# A nanobody against a DUF2513 protein, round by round

Our target is a DUF2513 domain-containing protein from Pseudoramibacter, possibly just one domain of it: MKLNNDCVRDILLCIEGLSFGQTLEIPDLLNAYPQYSEDELTYTCLKLSEANLIECQIYTYINMSVPGISRIMDLTSEGHQFINKIRDKTVWAKIKSKLPEAVINSIPALIQAINSLAMK

And here is the nanobody we start from: QVQLQESGGGLVQAGGSLRLSCAASGSKIFVLTFGWYRQAPGKQRELLASIAVSGSTNYADSVKDRFTISRDNAKNTVYLQINSLKPEDTAVYYCNSEHRGYGGKAEQYWGQGTQVTVSS

Here is the predicted structure of the unmutated complex.
């Protein structure tokens, strides 16, 4: 499944909207962003967790080929730093127009690309 | 679980205006899409307007020039401004929220409704 940069940003914004002590589940993201499938939201959360941008609780049951997500708890410090760079819709549109499409297939690559654009 | 309560209905003369309110309570209200519906006696319930998390709105063609949906996330309240009222607008008006569970199935939750009566 390809990484969707808008899905990445939307998930991070949704997690930032949590009050202290609240958590999200995948259905909450489906409600907020019905343009994304359950699979795309789960995939994107797994990649965000692997890159240490979010904290989530992952589960595996018998005969599962990929992990599920039971709870999404918070942004990490790195997650907060990342979302601060891309929160503004106008800034995000400009960043997307300058991102090299061929190299953006992972969260670490996206982070590096955005950081490079911020340094000029 | 979400609870919805409508208010602001009543008797109004043709050409008048009302502002309907829908107070939402429950967990994570900010991730929900809201809608306003109405049902006149002997007719099917019809969608009038909806508002997404993003603030994007949708309107039925029959009302798009007269009705305005808005939301105030700080107050967990959704509004329907209904202008230039006609006797044909007489109905019970319902607030609705949509919940998606795992598997993408949508469940809809309804308020009890508020009566709008337009006299000529």
């Amino acid at each position: 499944m390809k990484l969707n940069n808008d899905c990445v940003r939307d998930i991070l914004l949704c997690i930032e909207g949590l009050s202290f002590g609240q958590t999200l589940e995948i259905p909450d993201l489906l409600n907020a962003y019905p343009q994304y499938s359950e699979d795309e939201l789960t995939y994107t959360c797994l990649k965000l967790s692997e890159a240490n941008l979010i904290e989530c609780q992952i589960y595996t049951y018998i005969n599962m080929s990929v992990p599920g997500i039971s709870r999404i708890m918070d942004l990490t410090s790195e997650g907060h730093q990342f979302i601060n760079k891309i929160r503004d819709k106008t800034v995000w549109a400009k960043i997307k127009s300058k991102l090299p499409e061929a190299v953006i297939n992972s969260i670490p690559a996206l982070i590096q690309a955005i950081n490079s654009l911020a340094m000029k | 679980q979400v609870q919805l309560q409508e208010s602001g209905g009543g008797l109004v003369q043709a050409g008048g205006s009302l502002r309907l309110s829908c107070a939402a309570s429950g967990s994570k209200i900010f991730v929900l899409t809201f809608g306003w519906y109405r049902q006149a006696p002997g007719k099917q319930r019809e969608l009038l307007a909806s508002i997404a998390v993003s603030g994007s709105t949708n309107y039925a063609d029959s009302v798009k020039d007269r009705f305005t949906i808005s939301r105030d996330n700080a107050k967990n309240t959704v509004y329907l401004q209904i202008n230039s009222l006609k006797p044909e607008d007489t109905a019970v008006y319902y607030c609705n929220s949509e919940h998606r569970g795992y598997g993408g199935k949508a469940e809809q939750y309804w308020g009890q409704g508020t009566q709008v009566t337009v006299s000529s």

The site on the target centers on a helical stretch that includes P27, D28, N31 and A32. Loops flank it, with Q22 to E25 on one side and Y33 to Q35 on the other, while C14, from another helix, lies close by.

The nanobody, numbered sequentially along its chain, brings all three CDRs to this surface. In CDR1, K28 forms a salt bridge with target D28, F30 rests on target C14 and G17, and V31 lies against target D28 and A32. V53 in CDR2 also meets A32, and CDR3 reaches target P27, N31 and E38.

Every structure and effect we discuss comes from a computer prediction of the interface, not from a measurement. In each round, a script makes substitutions in the nanobody, and we compare the result with the working design, the best one so far.

## The CDR3 tip and the CDR1 lysine

We begin with Y102G, and predicted binding is weaker. The tyrosine in CDR3 lies against target P27, a familiar pairing of a flat aromatic ring with a proline ring. Glycine takes that surface away and probably loosens the loop too. The model can no longer place the nanobody with confidence, so we keep the starting design.

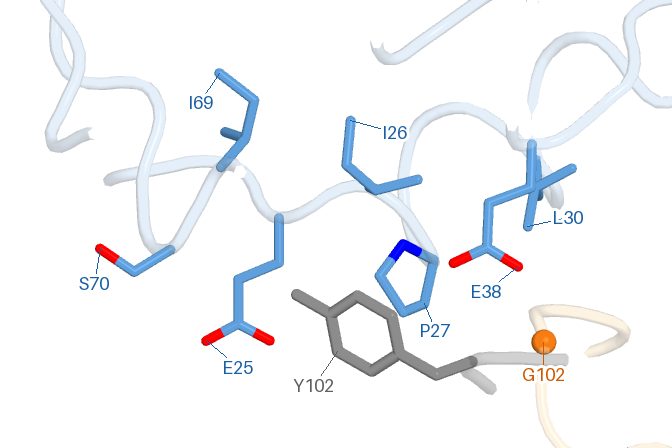
Y102G near target E25, I26 and P27, with the old side chain in gray, the new one in orange and target residues in blue. Only one of the repeated predictions is pictured each time, with dashes for its possible hydrogen bonds; the text goes by what most predictions agree on, which may be fewer bonds.

Round two tries K28R/Y102F/G103R, which ranks lower. Besides its salt bridge, K28 hydrogen-bonds to the backbone of target T23, while the backbone of G103 bonds to target E38. The first two substitutions look conservative, but the third puts a long, charged side chain where there was none. With no reliable pose and three changes at once, we cannot say which is responsible.

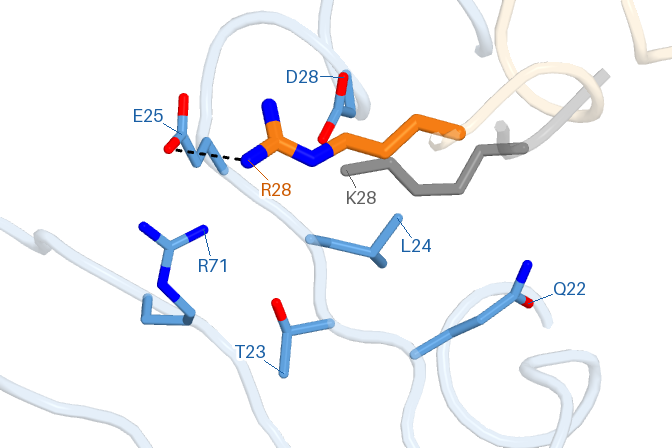
K28R beside target T23, E25 and D28.

Next comes F30G/G101Y/Y102S, and this variant is less likely to bind, by the model. It removes the rings that cover target C14 and P27, and adds one at CDR3 position 101, where glycine only grazes target P27 and L30. The placement becomes uncertain. Lost packing and new crowding are both plausible causes.

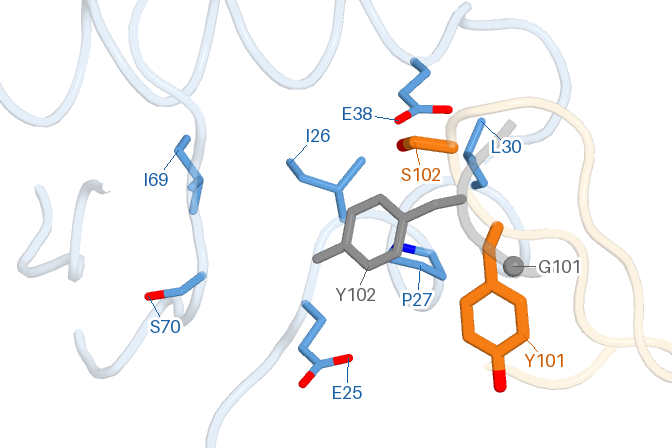
Y102S and G101Y, laid onto the earlier design's pose, near target P27, L30 and E38.

In round four, K28H on its own is expected to hurt. Lysine has a long, flexible arm whose charged tip reaches both target D28 and the T23 backbone. Histidine is shorter and mostly uncharged at neutral pH, so it probably cannot do the same job. No dependable pose emerges, and the starting sequence remains our working design.

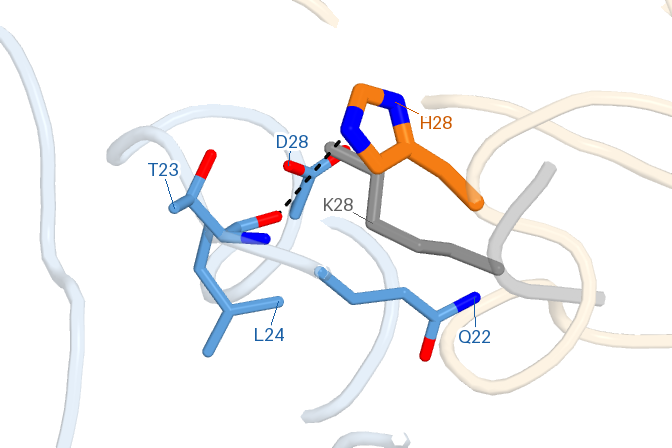
K28H with target Q22, T23, L24 and D28.

## CDR2 and the loops alongside it

Now take V53G, which ranks higher. The valine packs against target A32, whereas glycine just brushes N31 and A32. But look at the neighbors. Nanobody S54 gains a backbone-to-backbone hydrogen bond with target A32 and leans on target Y33, and nanobody T33 bonds to the backbone of target N31. The branched valine may have been holding these chains apart. We carry V53G forward.

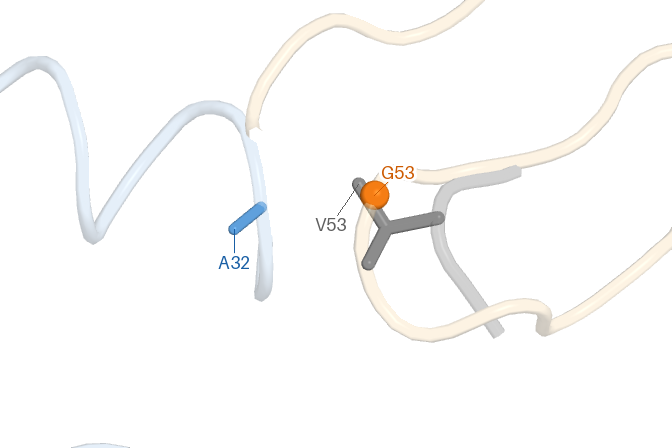
V53G next to target A32.

With K28R/E98R/H99K, predicted binding is much weaker. In CDR3, E98 and H99 sit at the fringe of target N31, with H99 also near target D28. Extra positive charge might seem attractive beside an aspartate, yet the model finds no convincing arrangement. Clustered charges could disturb the loop, or arginine could fit poorly at position 28; this round cannot separate the two.

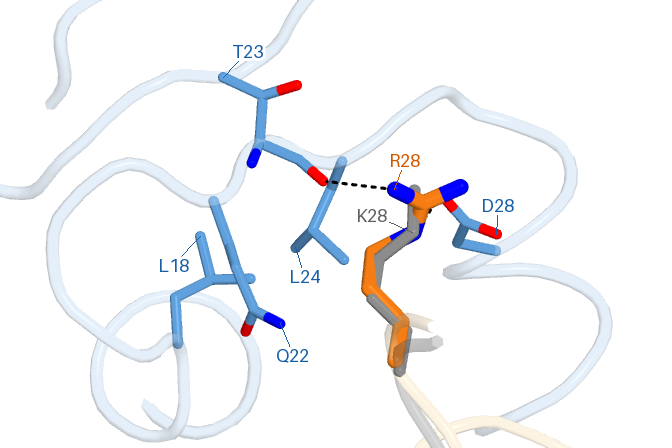
K28R among target Q22, T23, L24 and D28.

Round seven, G53R, ranks worse than the working design. The arginine makes contacts of its own, packing on target C14 and A32 and hydrogen-bonding to Y33 and the L13 backbone. Meanwhile, nanobody S54 loses its hold on target A32 and Y33, and R100 stops packing against target N31. As with valine, a side chain here seems to cost the close backbone approach. Glycine stays.

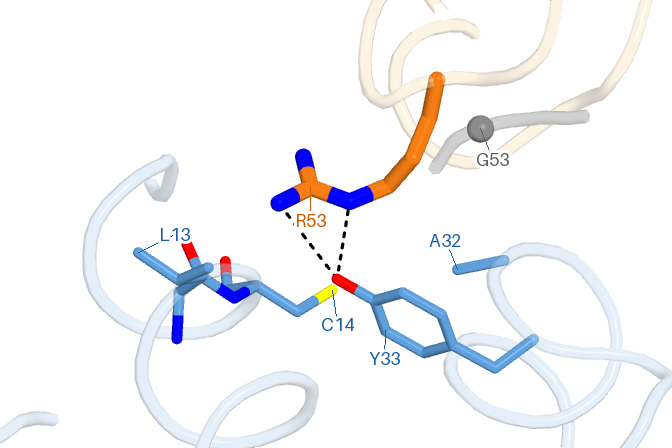
G53R with target L13, C14, A32 and Y33.

Then we have L32G/R100W/Y102P, which is far less likely to bind, by the model. Nanobody L32 hardly meets target N31, but R100 lies against that residue and bonds to it through the backbone. Proline at 102 both removes the aromatic ring and restricts the loop's shape. Any of these changes could contribute, and the predicted complex is too uncertain to tell us more.

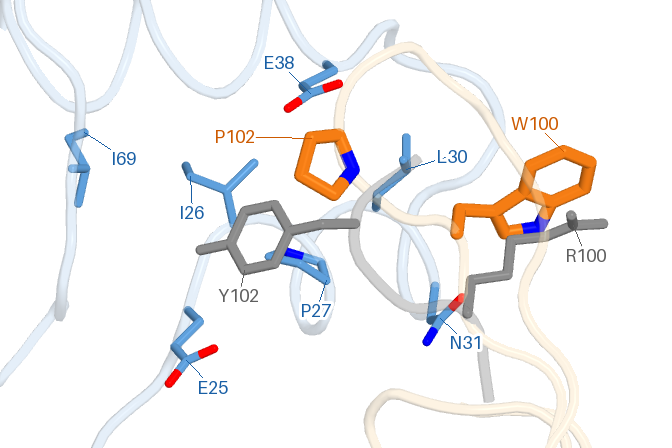
R100W and Y102P near target P27, L30 and N31.

H99W, in round nine, leaves the ranking about where it is. The histidine makes only glancing contact, while tryptophan spreads over target P27 and N31 and hydrogen-bonds to D28. In exchange, nanobody K28 loses its packing on target D28, and R100 its packing on N31. The gains and losses appear to cancel, so we stay with histidine.

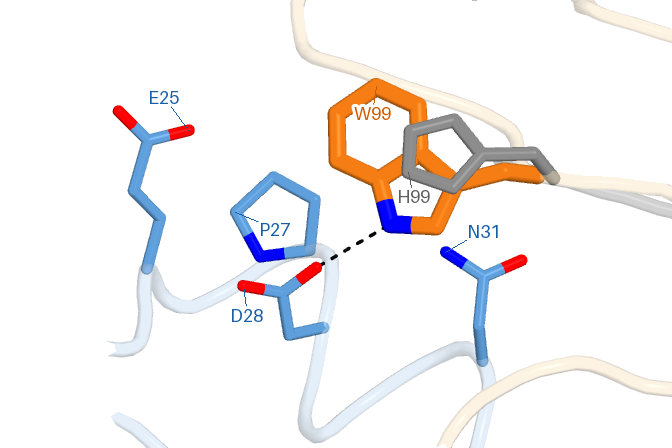
H99W with target E25, P27, D28 and N31.

Round ten tests Y102S alone, and it is expected to hurt. Serine keeps a hydroxyl group but has no ring to lay over target P27, and the model loses confidence in the pose. Taken with Y102G, this suggests that tyrosine's broad surface is what counts. Our working design still carries only V53G.

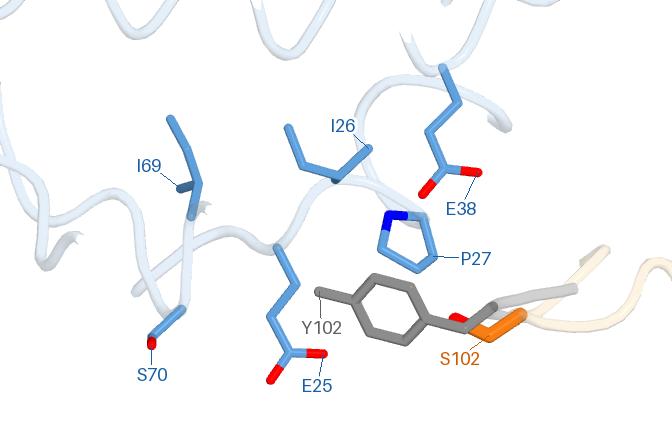
Y102S near target E25, I26 and P27.

## Around target A32

We turn to S54G, and predicted binding is much stronger. This CDR2 position gives up its packing on target Y33 but retains the backbone bond to A32. Nanobody A52 now meets target P34, and H99 forms hydrogen bonds with target D28 and N31.

There are losses as well: K28 and R100 shed some packing, and V31 loses a backbone bond to target A32. My reading is that a second glycine lets CDR2 adopt a more comfortable shape, and the rest of the interface adjusts around it. The working design becomes V53G/S54G.

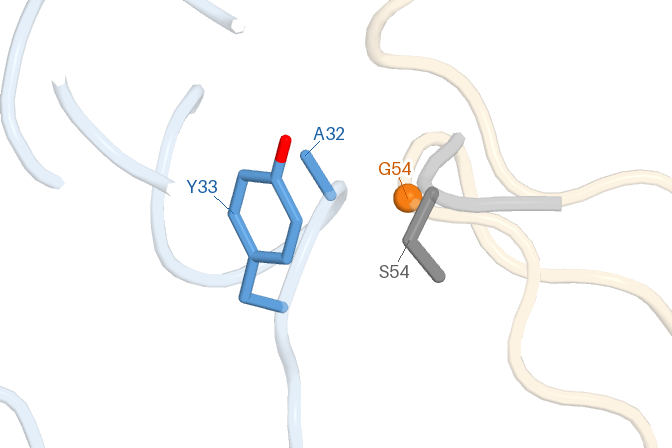
S54G beside target A32 and Y33.

Round twelve brings V31Y/G53D/Y102I, which ranks far lower. Tyrosine replaces the CDR1 valine against target D28, aspartate puts a charge close to target A32, and isoleucine replaces the ring that by now covers target E25 as well as P27. No trustworthy pose results. Earlier rounds give us reason to suspect positions 53 and 102, so this is no verdict on tyrosine at 31.

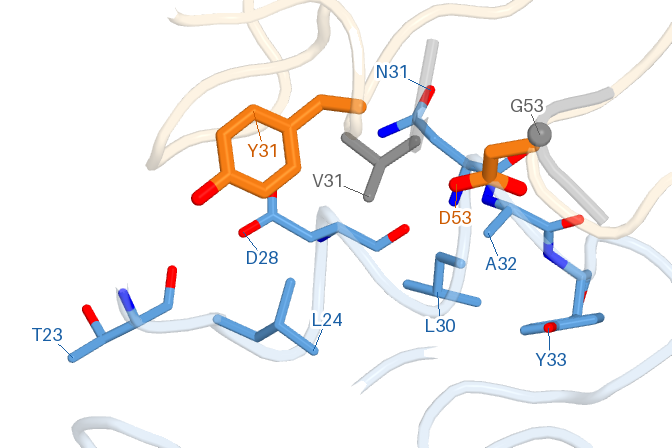
V31Y and G53D, laid onto the earlier design's pose, near target D28, N31, A32 and Y33.

The single substitution V31G is expected to hurt badly. The valine's contact with target D28 looks modest, yet without it the model cannot settle on a complex. That contact alone hardly explains so large an effect. Perhaps the side chain also fills space at the interface or steadies CDR1. Valine stays in the working design.

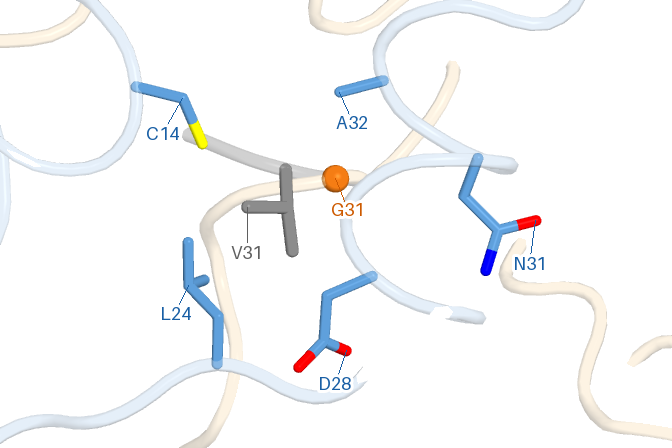
V31G with target C14, L24, D28 and A32.

Next is S27N/V31F/S56F, and the design is more likely to bind, by the model. At CDR1 position 27, asparagine skims target Q22 much as serine does. F31 reaches beyond target D28 to C14, L24 and A32, a largely nonpolar patch well suited to a phenyl ring. In CDR2, F56 lies against target P34 and Q35, which serine scarcely reaches.

Nanobody F30 also shifts, leaving target G17 and L18 for A32 and Y33, and A52 picks up target A32. The added packing is a reasonable explanation, though we cannot credit any one substitution. All three go forward.

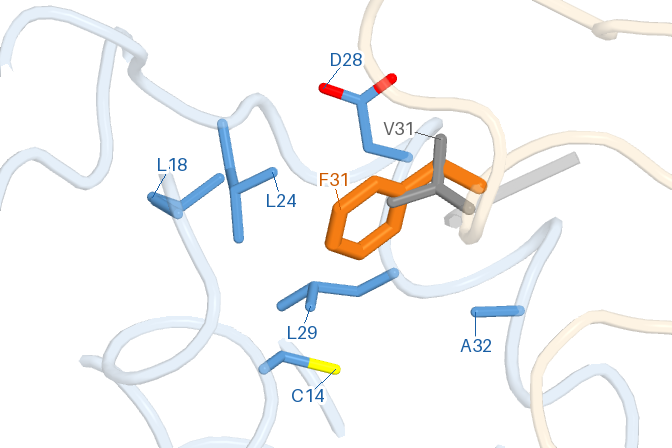
V31F among target C14, L24, D28 and A32.

In round fifteen, G54Q ranks worse. Glutamine preserves the backbone bond to target A32 and packs on Y33, but nanobody A52 loses its contact with A32. Notice that serine and glutamine both touch target Y33, and both fall behind glycine. Room or backbone freedom seems to matter more here than that contact, and we keep G54.

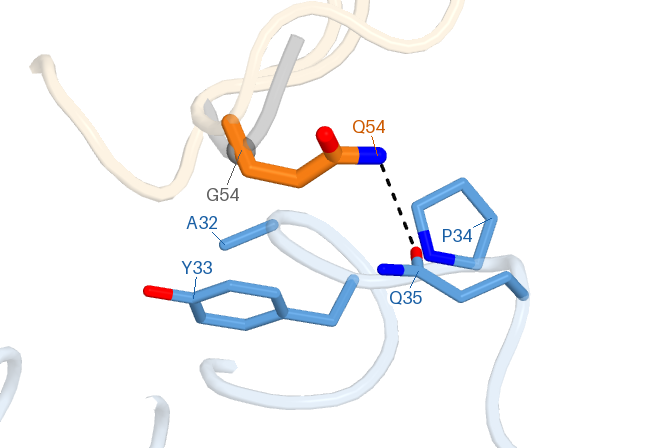
G54Q with target A32, Y33, P34 and Q35.

With F30G/F31V/Y102S, predicted binding is far weaker. Position 30 lets go of target C14, A32 and Y33, and position 102 has no lasting contact in place of E25 and P27. Valine at 31 still meets target D28 and makes a backbone bond to N31, but no longer reaches C14, L24 or A32. The combined loss of aromatic packing probably explains the drop, although we cannot apportion it. The working design stands.

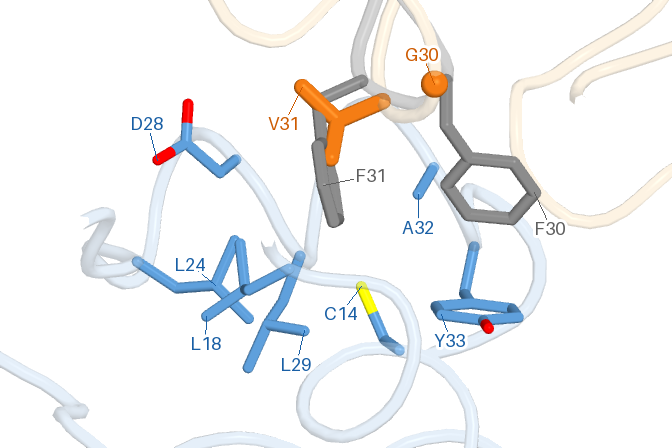
F31V and F30G near target C14, L24, A32 and Y33.

## The interface as a whole

The best design overall is the one from round fourteen, carrying S27N/V31F/V53G/S54G/S56F. It ranks far higher than the start, and the model is confident of its interface.

Here is its sequence: QVQLQESGGGLVQAGGSLRLSCAASGNKIFFLTFGWYRQAPGKQRELLASIAGGGFTNYADSVKDRFTISRDNAKNTVYLQINSLKPEDTAVYYCNSEHRGYGGKAEQYWGQGTQVTVSS

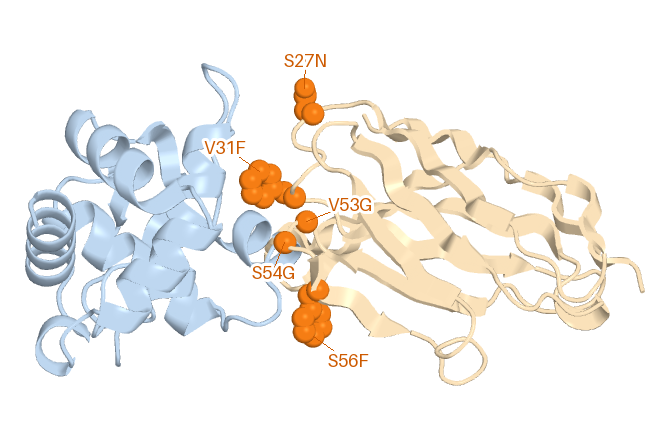
The whole final complex, with the target in pale blue, the nanobody in pale orange and side chains that differ from the start as orange spheres.

So what does this target want from a binder? The predictions favor aromatic cover for its nonpolar surfaces: nanobody F30 and F31 around target C14 and A32, F56 on target P34 and Q35, and Y102 on target E25 and P27. The case for the three phenylalanines rests on combined substitutions, while positions 31 and 102 each suffer when cut back to glycine alone.

The predictions also favor lysine at nanobody position 28, pairing with target D28 and the T23 backbone. Around target N31, hydrogen bonds come from nanobody T33, H99 and the R100 backbone, with tryptophan tolerated at 99 in the one setting tried. At positions 53 and 54, glycine does best, apparently by letting CDR2 lie backbone to backbone with target A32.

What the predictions discourage is swapping that lysine for histidine, stripping away the rings, or filling the two CDR2 glycine positions with side chains, even ones that make new contacts of their own.